# Mutating a two-helix minibinder against a bacterial SET domain

This site on a bacterial SET domain-containing protein poses a problem of mixed chemistry. Strands bearing glutamates lie near a short hydrophobic helix and a loop with both positive and negative side chains, so a binder has to accommodate charged and nonpolar surfaces together. All structures and outcomes here come from computational prediction, and none has been measured experimentally.

Target sequence: MIDIASMVNTQHKFKIRRSAPGMGLGLFAVAPIRKGEFVIEYTGELISNEEADKRRHTKYLFEVDDHTTIDGAARSNAARYMNHFCKPNVEAEIEAGQINFYALRNIEAGEELGYDYGKEYIDEFIKPHGCKCPKHARKQA

Starting binder: MLELIDRIEKIFAIEIEELESIIEEEKEKGGNVDELQEALNELRYNRILFNRFARKVRKEAKAAQ

Here is the predicted structure of the unmutated complex.
């Protein structure tokens, strides 16, 4: 039995490197990624939203639907290293319970990847310290 | 409006799955899939745009209730 996802989607390589000051580590494209192309899956433990509520102090919860969440805390989930961008270059789609990221534009080799984390996360973890994403870092500087 | 949005989301899913299957079959035959892959990339991007719109419509419909 052949895994259709692995036969259709390019399995891109990434580098985990230090991001902009104040953002810690980030996820960087090794080779160019075309607009609309599959980028990476956000993987992890599938848990109920009730269980996720018990864990809501952790950083790596990604809601799938009204009932389920993926806890992406494992280091095998390279997508966990993507930082928040207010002007993202990737966006998540939920496909059969999987969280798959797709490119919003052409992405150059060496470019950092980022997505919009969502209002609740931004309000709790980012706004108190000022957003350091590429858009707001330039504006603040 | 909500029923139509649900139907369009399902159409995107069906069409994307069909195109993925076509690409898989062509790869198995050793064919060149570059143009089919570009079509898949475009379809996936258009789904992102539609799903953003669908989420906005659903949010507004819920707030009006």
């Amino acid at each position: 039995m052949i895994d259709i996802a692995s036969m259709v989607n390019t399995q891109h390589k990434f580098k985990i490197r230090r991001s902009a000051p104040g953002m810690g580590l980030g996820l960087f494209a090794v080779a160019p990624i075309r607009k609309g192309e599959f980028v990476i899956e956000y993987t992890g433990e599938l848990i109920s939203n009730e269980e996720a509520d018990k864990r809501r102090h952790t950083k790596y919860l990604f809601e799938v639907d009204d009932h389920t969440t993926i806890d992406g805390a494992a280091r095998s989930n390279a997508a966990r290293y993507m930082n928040h961008f207010c002007k993202p270059n990737v966006e998540a789609e939920i496909e059969a319970g999987q969280i798959n990221f797709y490119a919003l534009r052409n992405i150059e080799a060496g470019e950092e990847l980022g997505y919009d984390y969502g209002k609740e996360y931004i309000d709790e973890f980012i706004k108190p310290h000022g957003c350091k994403c590429p858009k707001h870092a330039r504006k603040q500087a | 409006m909500l029923e139509l949005i649900d139907r369009i989301e399902k159409i995107f899913a069906i069409e994307i799955e069909e195109l993925e299957s076509i690409i898989e079959e062509e790869k198995e035959k050793g064919g060149n899939v570059d143009e089919l892959q570009e079509a898949l990339n475009e379809l996936r991007y258009n789904r992102i745009l539609f799903n953003r719109f669908a989420r906005k419509v659903r949010k507004e419909a819920k707030a009006a209730q």

In the 65-residue binder, helix 1 meets the target's helix at M7 and V8. Helix 2 runs from the target's R34–E37 loop across L104 and Y102 to the acidic residues E91, E93 and E95. Each candidate is made from the baseline, the best design so far, and compared with it.

## R7->L

The first candidate, R7->L in helix 1, is computed to be strongly unfavorable. The binder's R7 has no lasting contact with the target, yet with leucine there the complex cannot be modelled reliably. The contacts do not explain this, and the starting design remains the baseline.

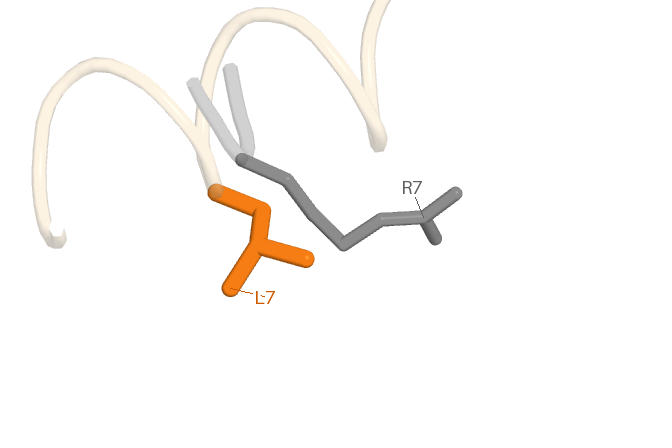
Binder mutation R7->L, with the old side chain in gray and the new in orange; target residues, blue in the close-ups, are too distant to appear here. Throughout, dashed lines are the polar contacts of just the one model drawn; some don't hold up in repeat predictions, and the text doesn't count them.

## K27->R

K27->R, also in helix 1, is computed to be neutral. Lysine donates a hydrogen bond to the backbone of target M7, and arginine bonds to that of target V8 instead. Either donor appears to serve, and the baseline keeps K27.

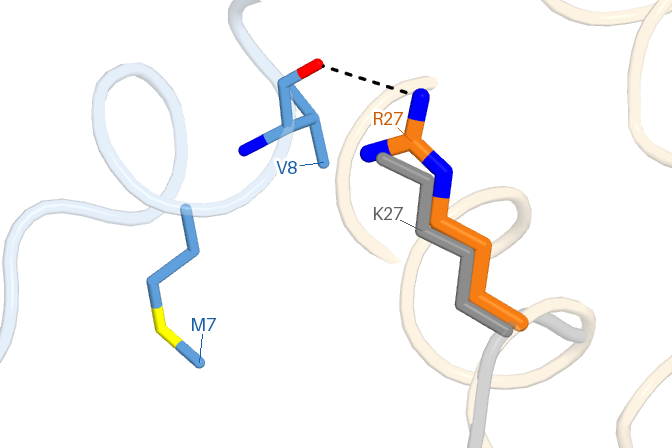
Binder mutation K27->R beside target M7 and V8.

## E24->W, I48->Q, N51->D and R55->Y

Together, E24->W, I48->Q, N51->D and R55->Y are computed to be highly unfavorable and are discarded. No dependable binding geometry emerges. In the baseline, binder E24 rests against target M7, while on helix 2, I48 covers target E91, E93 and L104, N51 hydrogen-bonds to target E93, and R55 forms a salt bridge with target E91. Adding a carboxylate and removing a cation near these glutamates plausibly hurts, but the mutations cannot be judged separately.

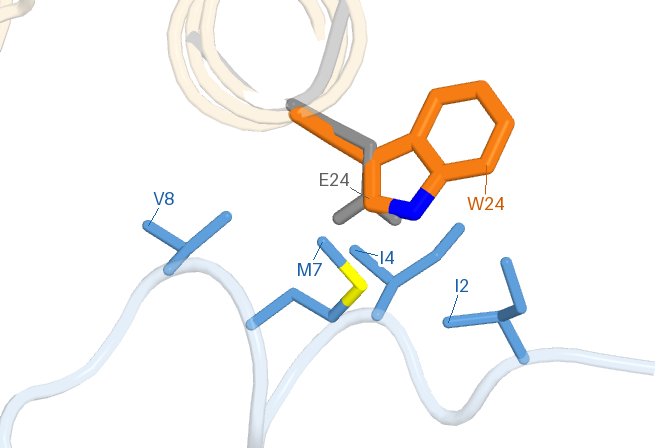
Binder mutation E24->W near target I2, I4, M7 and V8, with the candidate overlaid on the baseline pose.

## E38->Y, L40->M, Y45->Q and R47->Y

A large unfavorable change is computed for the helix 2 set E38->Y, L40->M, Y45->Q and R47->Y, so the baseline stands. The candidate's placement on the target is uncertain. It gives up the charges that pair binder E38 with target R34 and binder R47 with target E95, along with the Y45 ring that lies against target K35 and L104. Binder L40 only grazes target V8. Any of these changes could contribute.

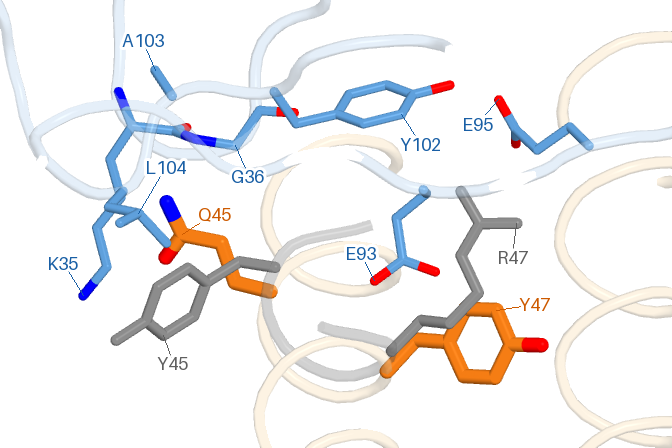
Binder mutations Y45->Q and R47->Y overlaid on the baseline pose, near target K35, E95, Y102 and L104.

## R7->L, E18->G and S21->K

The helix 1 combination R7->L, E18->G and S21->K is computed to be favorable and becomes the baseline. None of the replaced residues holds a persistent target contact, and among the new ones only K21 brushes target I4, too little to explain the gain. Because R7->L is strongly unfavorable alone, its predicted effect evidently depends on the surrounding sequence.

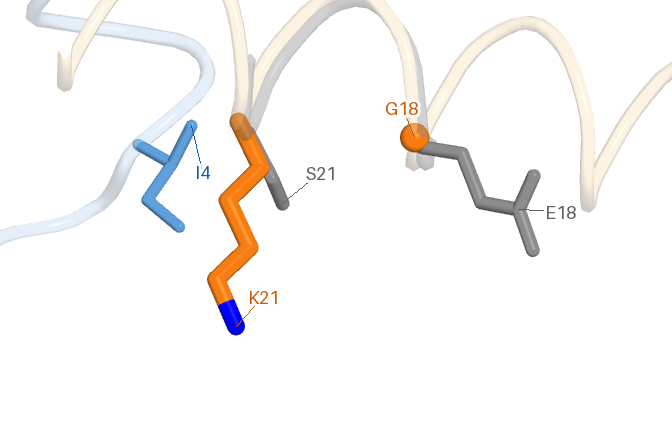
Binder mutations S21->K and E18->G, with target I4.

## Y45->W

Y45->W in helix 2 is computed to be sharply unfavorable and is not retained. Like tyrosine, tryptophan lies against target K35 and L104, and it adds contact with target G36 and a hydrogen bond to the backbone of target L104. The larger ring may fit less comfortably, although the contacts reveal no penalty. A more extensive set of contacts is therefore no guarantee of better predicted binding.

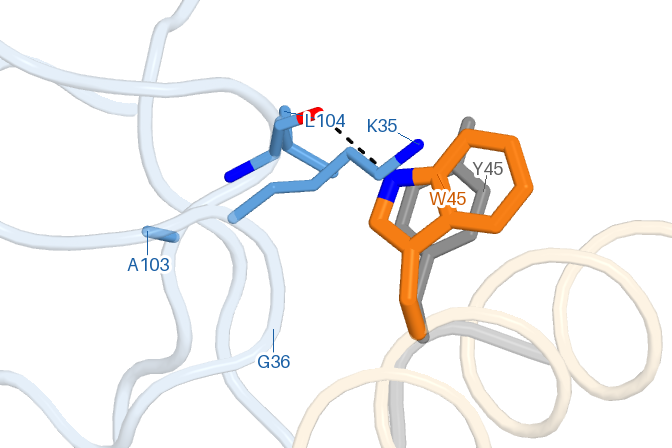
Binder mutation Y45->W among target K35, G36, A103 and L104.

## R47->K

For R47->K, the computed effect is unfavorable, and arginine stays. Arginine at this helix 2 position both leans against target E95 and forms a salt bridge with it. Lysine preserves the bridge but loses the close packing, and a new contact between binder I48 and target Y102 does not compensate. The broad guanidinium group seems to offer something beyond its charge.

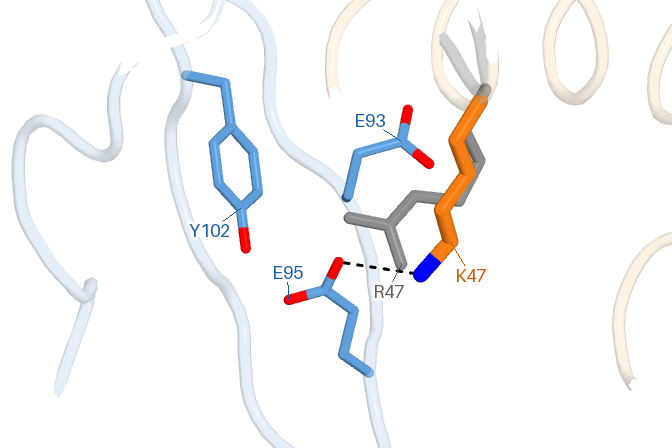
Binder mutation R47->K near target E93, E95 and Y102.

## R44->Q

Replacing the arginine one helical turn earlier, R44->Q, is computed to be very unfavorable. Binder R44 lies against target Y102 and hydrogen-bonds to target N9. Glutamine keeps the ring contact but bonds to the backbone of target G36 instead, while binder I48 also reaches target Y102. The shorter, neutral side chain probably lacks the reach to N9 and the charge that suits an aromatic, acidic neighborhood. The baseline is unchanged.

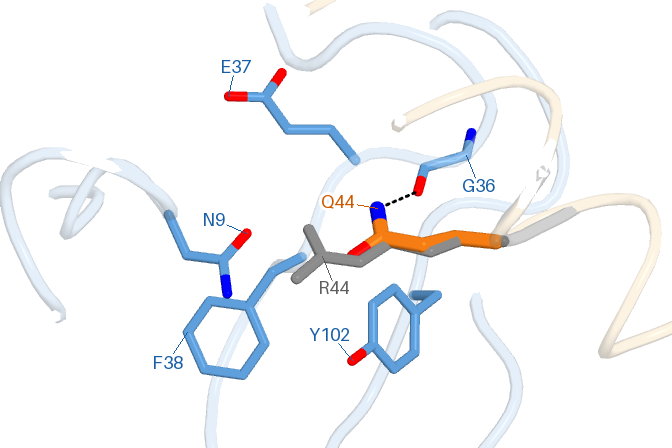
Binder mutation R44->Q with target N9, G36, E37, F38 and Y102.

## E9->Q

E9->Q in helix 1 is computed to be favorable and is carried forward. Neither residue engages the target in any sustained way. Removing a negative charge might benefit the binder's own fold or its approach to an acidic site, but the contacts offer no explanation.

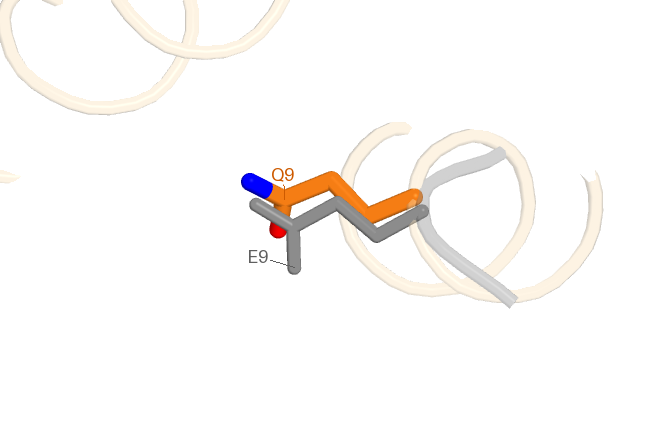
Binder mutation E9->Q, with no target residue near enough to be shown.

## D34->E

Essentially no change is computed for D34->E in helix 2. Aspartate makes no regular target contact, whereas the longer glutamate forms a salt bridge with the target's R34. An ion pair at the edge of an interface may barely repay the cost of displacing water, which would fit this result. The baseline keeps aspartate.

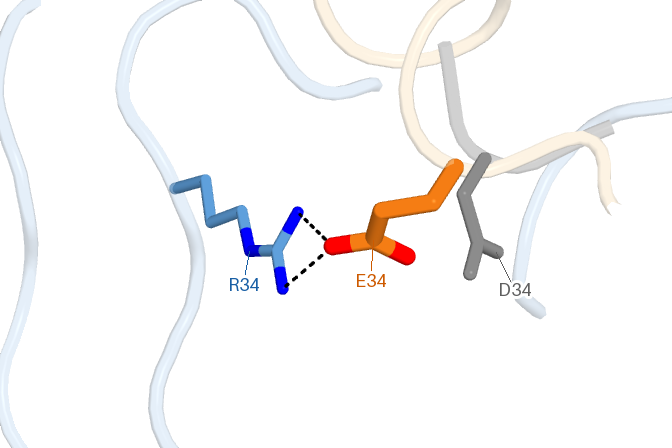
Binder mutation D34->E beside target R34.

## E20->A, K21->L, N41->K and Y45->W

The candidate carrying E20->A, K21->L, N41->K and Y45->W is computed to be markedly unfavorable and is dropped. Its complex is too uncertain for contacts to be read. In the baseline, binder E20 lies against target A5 and V8, close to the like charge of target E95, and binder K21 skims target I4. Binder N41 sits against target G36 and E37, and binder Y45 against target K35 and L104. Y45->W is already costly alone, so this result says little about the other mutations.

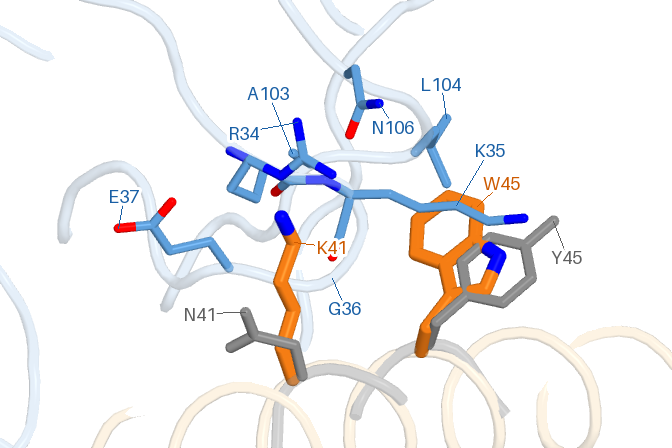
Binder mutations Y45->W and N41->K overlaid on the baseline pose, near target K35, G36, E37 and L104.

## E38->H, Y45->F and R47->P

E38->H, Y45->F and R47->P are jointly computed to be strongly unfavorable, leaving the baseline in place. Again the binder has no trustworthy placement. Binder E38 by now only skirts target R34, and phenylalanine retains the ring that meets target K35 and L104. Proline is the likeliest cause, since it cannot pair with target E95 and tends to break helices, although it is not tested alone.

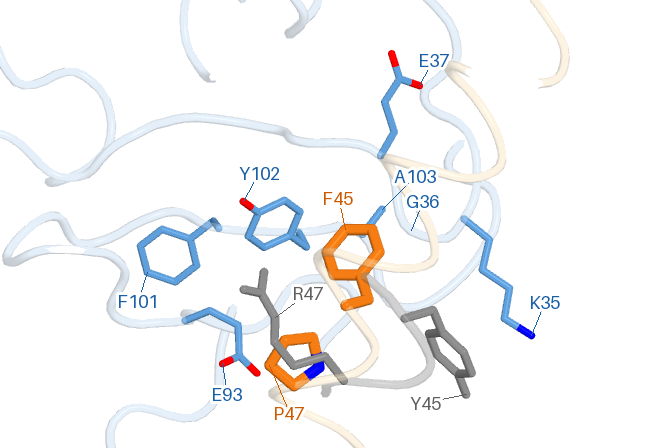
Binder mutations Y45->F and R47->P overlaid on the baseline pose, near target K35, E93, Y102 and A103.

## E20->M, K21->S, E24->A and D34->E

A favorable result is computed for E20->M, K21->S, E24->A and D34->E, and this candidate becomes the baseline. Methionine keeps the contacts of binder E20 with target A5 and V8, extends to target I4, and removes the negative charge near target E95. Binder A24 still meets target M7, which binder E28 now also touches. Binder S21, like the lysine before it, hardly reaches target I4, and binder E34 has no stable contact here.

A less charged face on helix 1 plausibly suits the target's hydrophobic helix, although no single mutation can be credited.

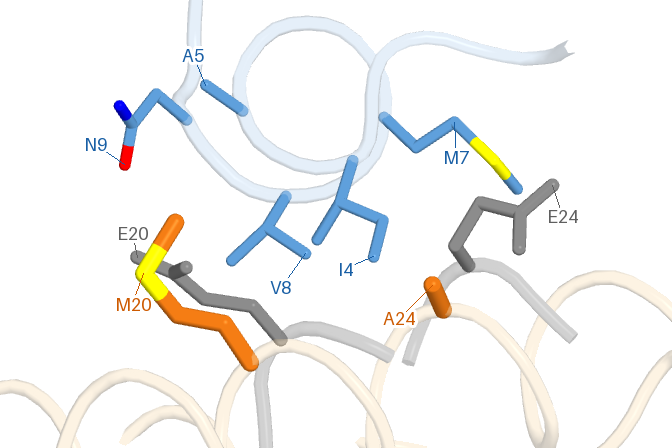
Binder mutations E20->M and E24->A against target I4, A5, M7 and V8.

## M20->K, A24->E and N51->S

M20->K, A24->E and N51->S are computed to be unfavorable as a group and are not kept. Lysine holds target V8 but loses target I4 and A5. Binder E24 meets target S6 in place of M7, and binder E28 also leaves target M7. On helix 2, serine preserves the hydrogen bond to target E93, and binder R52 gains packing against target E91. The losses cluster on the target's helix, suggesting that charged side chains cover it less well, though a cost from N51->S cannot be excluded.

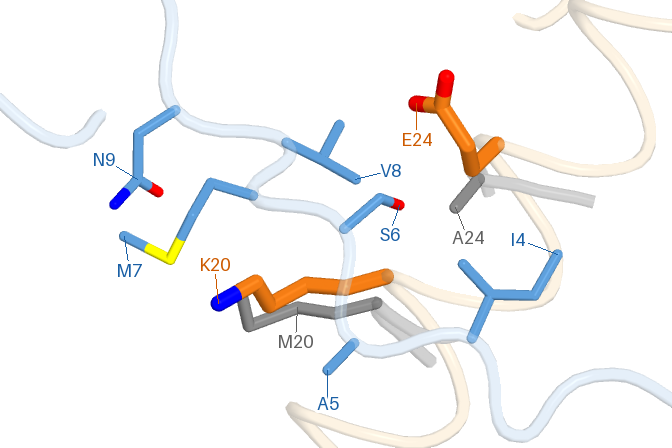
Binder mutations M20->K and A24->E near target I4, A5, S6, M7 and V8.

## R52->S

The single mutation R52->S in helix 2 is computed to be unfavorable. Arginine forms a salt bridge with target E91, while the short, neutral serine makes no lasting contact. Binder A24 picks up target I4, but that apparently does not offset the lost ion pair. R52 is retained.

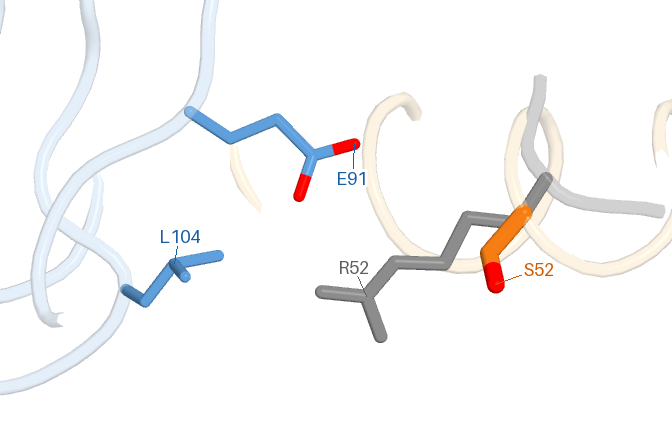
Binder mutation R52->S near target E91 and L104.

## E28->D, R47->Y, I48->R and R52->I

With E28->D, R47->Y, I48->R and R52->I, the computed change is highly unfavorable and the baseline holds. No reliable complex is obtained. The set shortens binder E28, which touches target M7, and removes the arginines paired with target E95 and E91. It also puts a long cation in place of binder I48, which covers target L104 as well as E91 and E93. That relocated charge does not rescue the set, suggesting that placement matters.

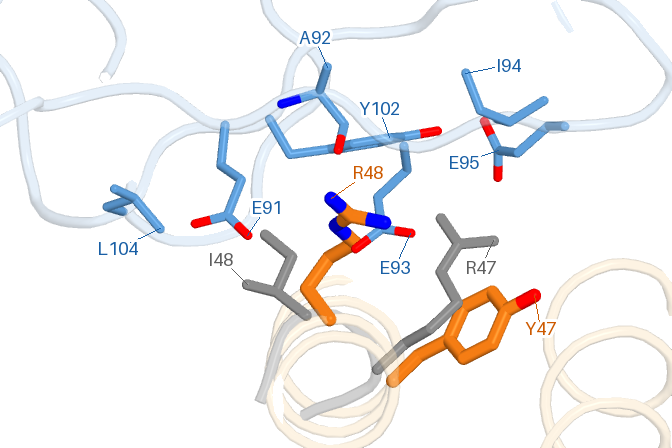
Binder mutations I48->R and R47->Y overlaid on the baseline pose, near target E91, E93, E95 and L104.

## R47->Q

R47->Q is computed to be unfavorable and is not adopted. Glutamine loses the salt bridge and makes only glancing contact with target E95. Binder R44 takes over that bridge and hydrogen-bonds to target Y102, but releases target N9. Binder I48 gains target Y102 and loses L104, while binder M20 loses target I4. Together with the lysine result, this suggests that position 47 benefits from both the charge and the shape of arginine.

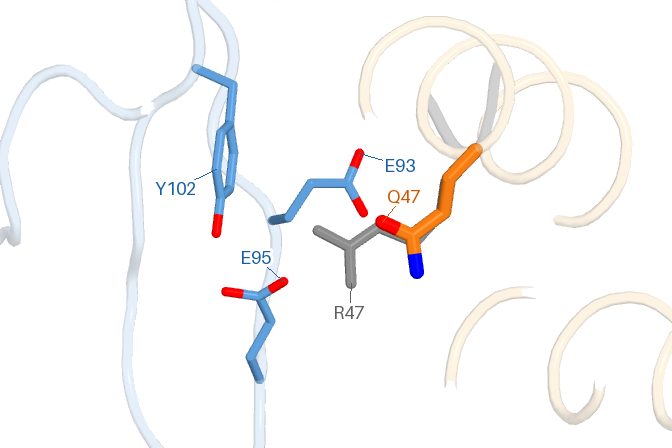
Binder mutation R47->Q near target E93, E95 and Y102.

## The resulting design and what the target favors

The best design carries R7->L, E9->Q, E18->G, E20->M, E24->A and D34->E, with position 21 restored to serine. It is computed to be far more favorable than the start, and its interface is predicted with confidence.

Final binder: MLELIDLIQKIFAIEIEGLMSIIAEEKEKGGNVEELQEALNELRYNRILFNRFARKVRKEAKAAQ

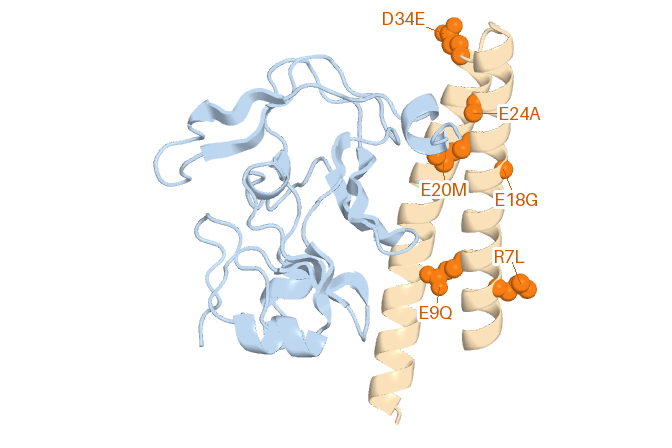
The final complex, with the target in pale blue, the binder in pale orange and side chains that differ from the start as orange spheres.

On helix 2, the predictions favor arginines at binder position 44 for target N9 and Y102, at 47 for target E95, and at 52 for target E91. They prefer tyrosine to tryptophan at 45, against target K35 and L104. Single mutations support each of these choices. Binder N41 meets the target's G36–E37 loop, I48 covers target L104 and the neighboring glutamates, N51 hydrogen-bonds to target E93, and R55 pairs with target E91, but these positions are varied only in groups.

On helix 1, the predictions favor a nonpolar face of M20, I23 and A24 against target I4, A5, M7 and V8, with binder E28 bordering target M7. This evidence also comes from combined mutations. Either lysine or arginine at binder position 27 can hydrogen-bond to the target's backbone.

The predictions argue against replacing the helix 2 arginines at 44, 47 and 52 or enlarging the ring at 45 and, more tentatively, against charges at 20 and 24 or proline within helix 2. An added contact is not necessarily a computed gain, and mutations away from the interface, such as E9->Q, can still change the predicted outcome.